The target is the glycerol-3-phosphate regulon repressor from Alphaproteobacteria, possibly one domain of it: MWSHERQQRIMDLLESNQKVSTKALSATLGVSRETIRRDLKDMEQKGVLLCVHGGAKPISSIIEPEATFAQRQEQFHDQKQAIGQLACDLIPHNSTCFIDAGTTTLAFARSLAARGNIRVITNSLEISQIINRGHNCDVLLLGGRPHSDVPATYGEMTLSEIDRFLADFAVISPTGLHQNRGATDYELHEAEVARAMMRRARACMMLCNSDKIGAESRVSICRLDEVDHLVTDTLPGGQDIILPRGTVHRANLENVTSPV

The starting binder is a 120-residue nanobody (VHH): QVQLQESGGGLVQAGGSLRLSCAASGSDFEFYYPGWYRQAPGKQRELVAAITPNGRTNYANSVKGRFTISRDNAANTVYLQMNSLKPEDTAVYYCNVGSLLRGDGDNRYWGQGTQVTVSS

The site has a hydrophobic patch, formed by target Leu90, Pro92 and Phe169 beside His229, and a charged rim that includes Asp89, Arg202, Asp228 and Arg245. Binder CDR1 places Phe31 on the patch and Asp28 against Arg202, CDR2 lies along target residues 88 to 93, and CDR3 reaches from the patch to Asp228 and Arg245. Numbering is sequential along each chain and follows no antibody scheme.

All structures and outcomes here are computed predictions, with no laboratory measurement behind them. Each mutant is built on and compared with the reference, the best design so far, which is initially the starting nanobody.

N54G, in CDR2, is predicted to improve binding. Binder Asn54 hydrogen-bonds to the backbone of target Cys88, Asp89, Ile91 and His93 and rests against His93. Gly54 uses its own main chain instead, bonding to the Asp89 backbone and to His93. The loop may settle more comfortably without having to accommodate the asparagine amide, despite making fewer hydrogen bonds. This mutant becomes the reference.

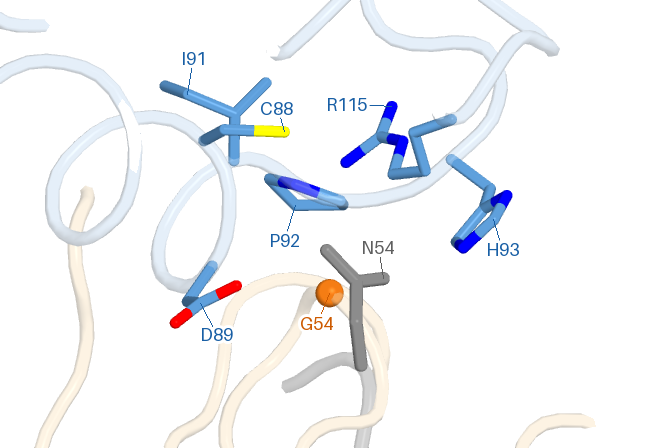
N54G beside target Cys88, Asp89, Ile91, Pro92, His93 and Arg115, with the old side chain gray, the new one orange and target residues blue. Each close-up shows one of several predicted models, with close polar atoms joined by dashes; the discussion ignores those that don't recur across predictions.

Together, D28E in CDR1 and G103T in CDR3 are predicted to improve binding. Glu28 keeps the salt bridge of Asp28 to target Arg202, with a longer side chain. Where Gly103 only grazes target Arg245, Thr103 forms a main-chain hydrogen bond to it. Binder Glu30 and Leu101 also gain packing on target Pro92 and Phe169, respectively, while Gly54 loses its bond to His93. Neither swap can be credited alone, and both are carried forward.

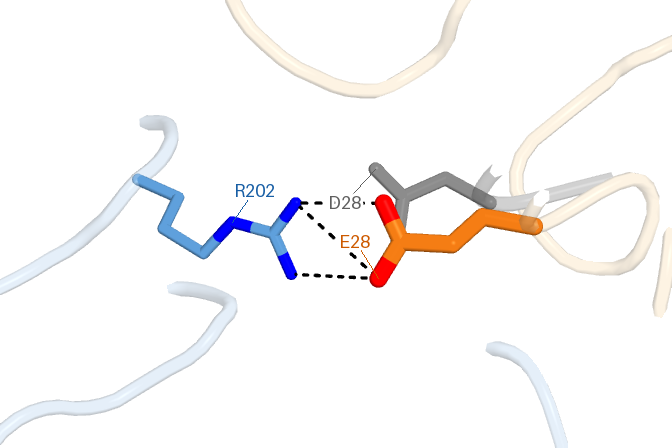
D28E with target Arg202.

The CDR3 pair L100Y and L101E is predicted to impair binding severely. In the reference, Leu100 lies against target Pro92, Phe169 and His229, with a main-chain hydrogen bond to His229, and Leu101 lies against Phe169 and Arg202. The mutant cannot be placed reliably, so its contacts are unknown. A bulky phenol and a carboxylate plausibly suit this nonpolar surface poorly, although either could be responsible. Both leucines stay.

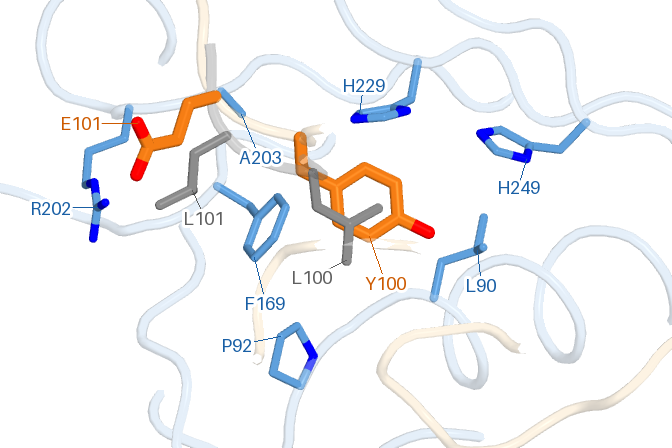
L100Y and L101E with target Leu90, Pro92, Phe169, Arg202, Ala203, His229 and His249.

Combining P53M with G54N in CDR2 is predicted to impair binding greatly. Reference Pro53 sits on target Leu90 and Pro92, and Gly54 bonds to the Asp89 backbone, whereas the mutant has no dependable docked arrangement. Asn54 is compatible with docking in the starting design, which casts suspicion on the replacement of a compact, rigid proline by flexible methionine. That swap is not tested alone, however, and neither is kept.

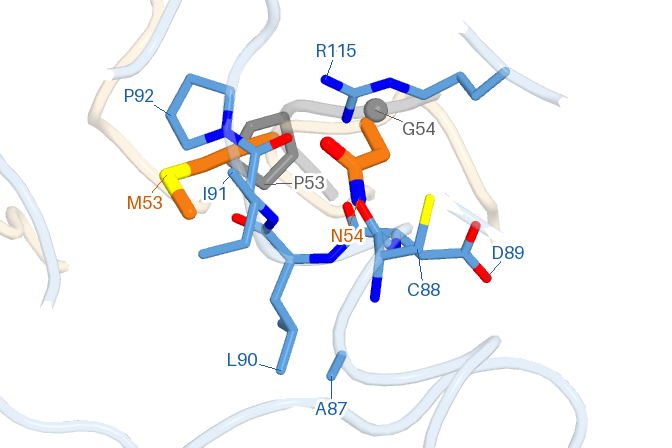
P53M and G54N, overlaid on the reference pose, with target residues Ala87 to Pro92 and Arg115.

T57R, in CDR2, leaves predicted binding essentially unchanged. Neither threonine nor arginine makes lasting contact with the target, so the added charge apparently finds no partner. Elsewhere, binder Gly54 regains its bond to target His93 and Glu30 slips off Pro92. The reference keeps Thr57.

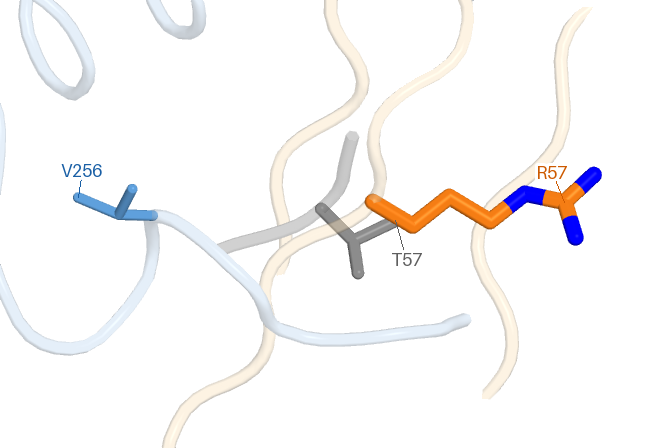
T57R with target Val256.

On its own, L100P is predicted to impair binding sharply. Pro100 preserves the main-chain hydrogen bond to target His229 but loses the leucine's packing against Pro92, Phe169 and His229. Binder Glu30 also leaves target Pro92, and Pro53 leaves Leu90. The hydrogen bond thus appears insufficient without a side chain that covers the patch, and proline may also distort CDR3. Leu100 is retained.

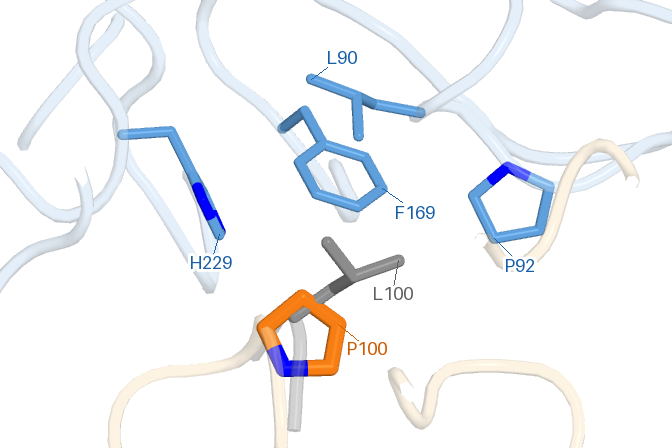
L100P with target Leu90, Pro92, Phe169 and His229.

With Y33T in CDR1, predicted binding stays about level. The Tyr33 ring rests on target Leu90 and His249, while the shorter threonine makes no persistent contact. This suggests that the ring contributes little despite lying at the interface. The swap is not adopted.

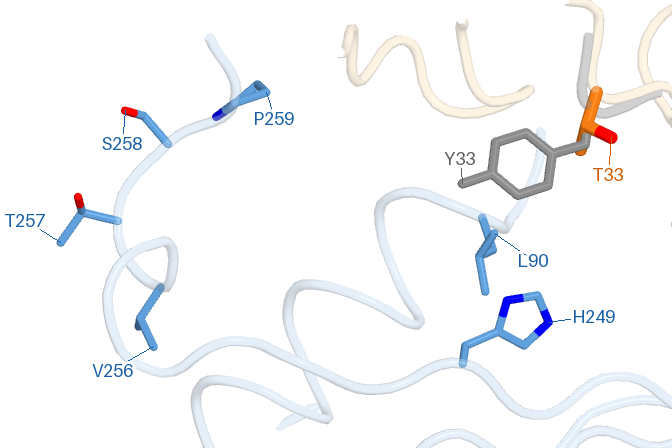
Y33T with target Leu90, His249 and Val256 to Pro259.

N107D, in CDR3, makes no appreciable difference to predicted binding. Asparagine and aspartate both only brush target Arg245. An acid near an arginine might seem favorable, but no salt bridge forms, and the reference stands.

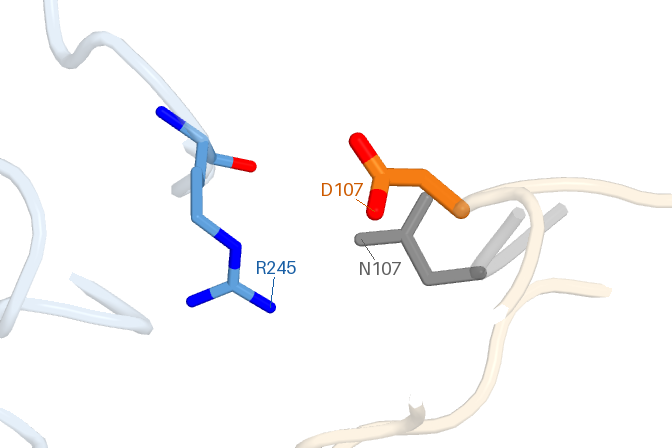
N107D with target Arg245.

Y33G is predicted to be roughly neutral for binding. Removing the side chain abolishes its packing on target Leu90 and His249. Meanwhile, binder Arg102 gains contact with target Glu226, and Glu30 loses Pro92. As with threonine, the ring seems dispensable, but its removal brings no benefit and Tyr33 remains.

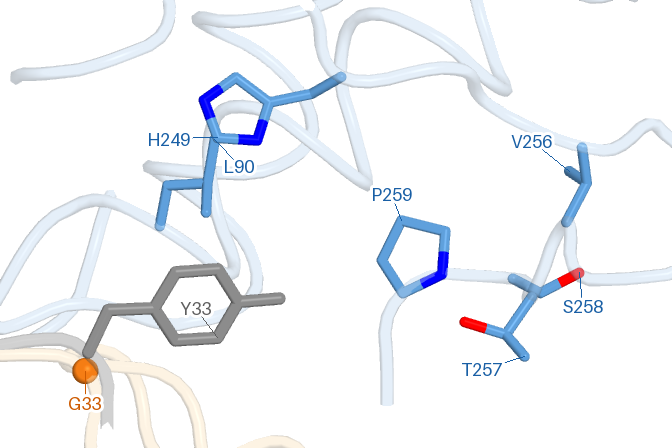
Y33G with target Leu90, His249 and Val256 to Pro259.

T57P is predicted to improve binding. The contacts do not explain this, since neither residue steadily engages the target. Proline restricts the backbone in a way that threonine and arginine do not, so it may help hold CDR2 in a useful shape. Pro57 enters the reference.

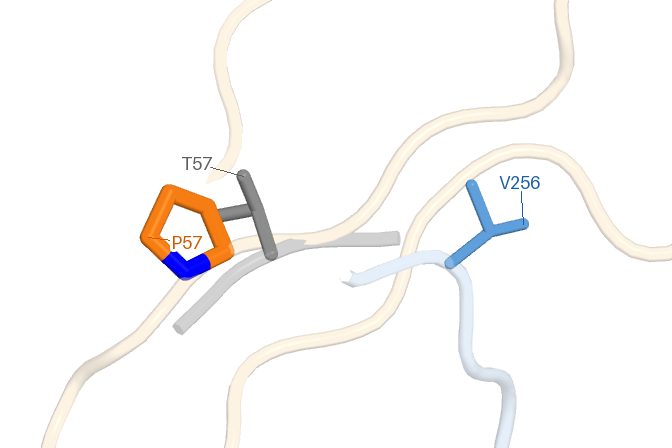
T57P with target Val256.

For G54V, predicted binding is about equal to that of the reference. Valine gives up the main-chain hydrogen bond between Gly54 and target Asp89 and packs against that residue instead, perhaps an even trade. The position therefore has room for a small branched side chain, and the earlier gain may owe more to removing asparagine than to glycine itself. Gly54 is kept.

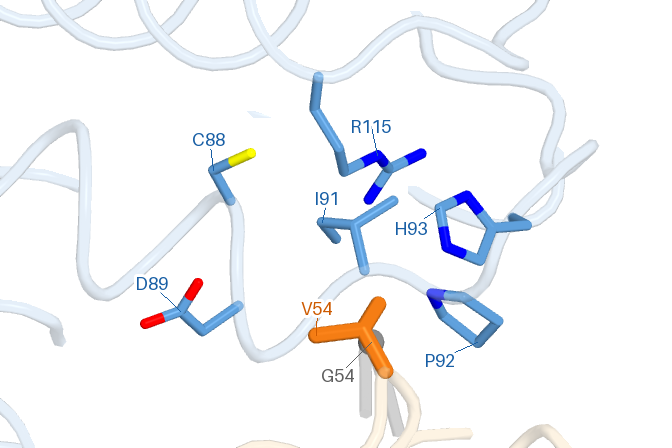
G54V with target Cys88, Asp89, Ile91, Pro92, His93 and Arg115.

The CDR3 swaps G98L and S99R are jointly predicted to improve binding. Neither original residue holds a contact with the target. Leu98 now packs against Thr247 on a target strand, while Arg99 remains unengaged. The added nonpolar contact is a plausible explanation, but an indirect effect of Arg99 cannot be excluded. Both swaps are carried forward.

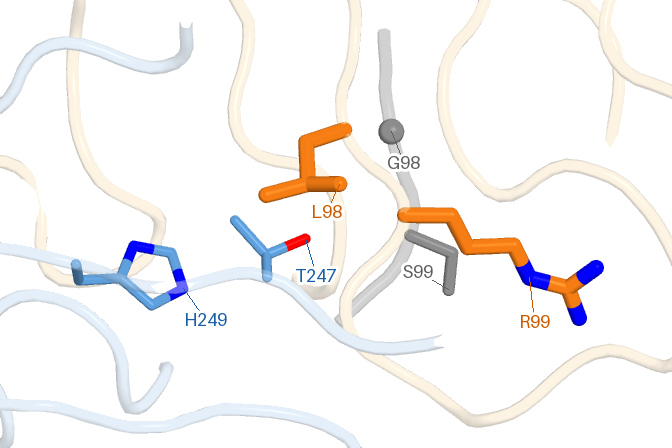
G98L and S99R with target Thr247 and His249.

L100V has little effect on predicted binding. In the current reference, Leu100 touches target Leu90, Phe169 and His229. Valine loses Leu90 but keeps the other two contacts and the main-chain bond to His229. Set beside the proline result, this suggests that packing on Phe169 and His229 matters more than the leucine's full length. The reference is unchanged.

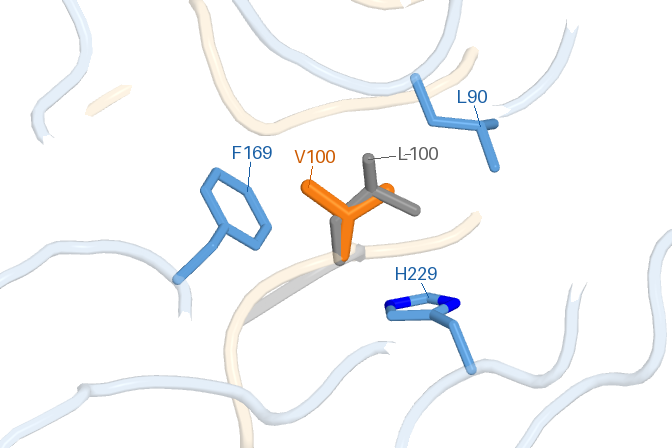
L100V with target Leu90, Phe169 and His229.

L98R with L101Y is predicted to impair binding markedly. Arg98 replaces packing on target Thr247 with a hydrogen bond. Tyr101 still lies against target Arg202 and adds a hydrogen bond to it, but loses the leucine's contact with Phe169. Binder Leu100 shifts from target Leu90 and His229 toward Pro92, Arg102 loses its main-chain bond to Arg202, and Asn58 gains a bond to the backbone of target Thr257. The new polar contacts seemingly fail to compensate for the disturbed seating of CDR3, though the two swaps cannot be separated. Neither is retained.

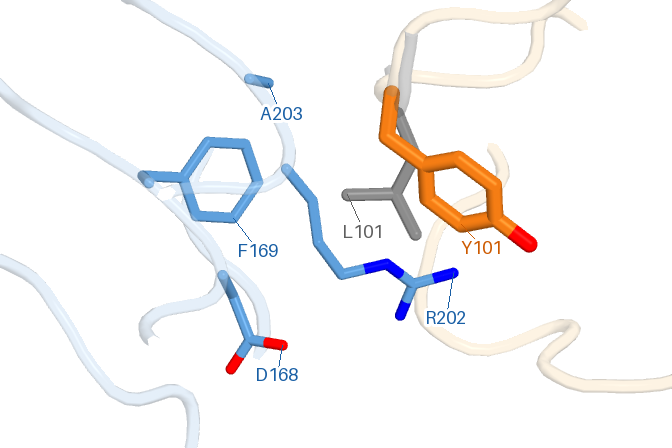
L101Y with target Asp168, Phe169, Arg202 and Ala203.

The best design overall carries D28E, N54G, T57P, G98L, S99R and G103T. It has a confidently modelled interface and is predicted to bind far better than the starting nanobody: QVQLQESGGGLVQAGGSLRLSCAASGSEFEFYYPGWYRQAPGKQRELVAAITPGGRPNYANSVKGRFTISRDNAANTVYLQMNSLKPEDTAVYYCNVLRLLRTDGDNRYWGQGTQVTVSS

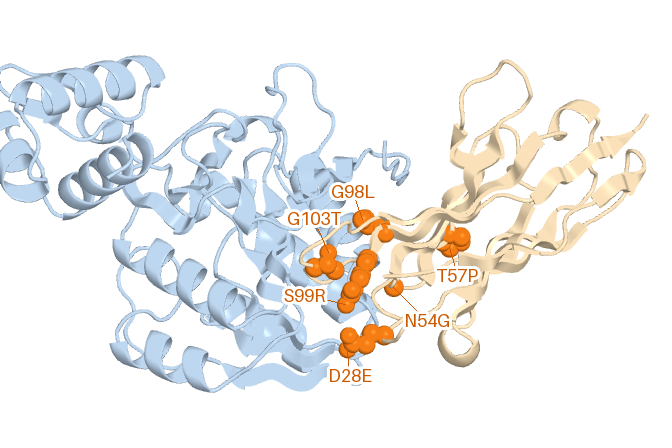
The whole final complex, with the target pale blue, the binder pale orange and side chains that differ from the start as orange spheres.

Against this target, the predictions favor nonpolar cover of the Leu90, Pro92 and Phe169 patch by binder Phe31, Pro53, Leu101 and an aliphatic residue at 100, either leucine or valine. Leu98 extends that cover to target Thr247. At the rim, the favored design pairs binder Glu28 with Arg202, Arg56 with Asp89 and Arg102 with Asp228, although no swap tests the need for these salt bridges. Main-chain hydrogen bonds from binder positions 54, 100, 102 and 103 complete the interface.

The predictions also favor glycine or valine at binder position 54 and proline at 57, while position 33 tolerates small residues and 107 accepts asparagine or aspartate. They argue against proline at 100, against changing Pro53 and Gly54 together to methionine and asparagine, and against paired bulky or charged replacements of the leucines at 98, 100 and 101.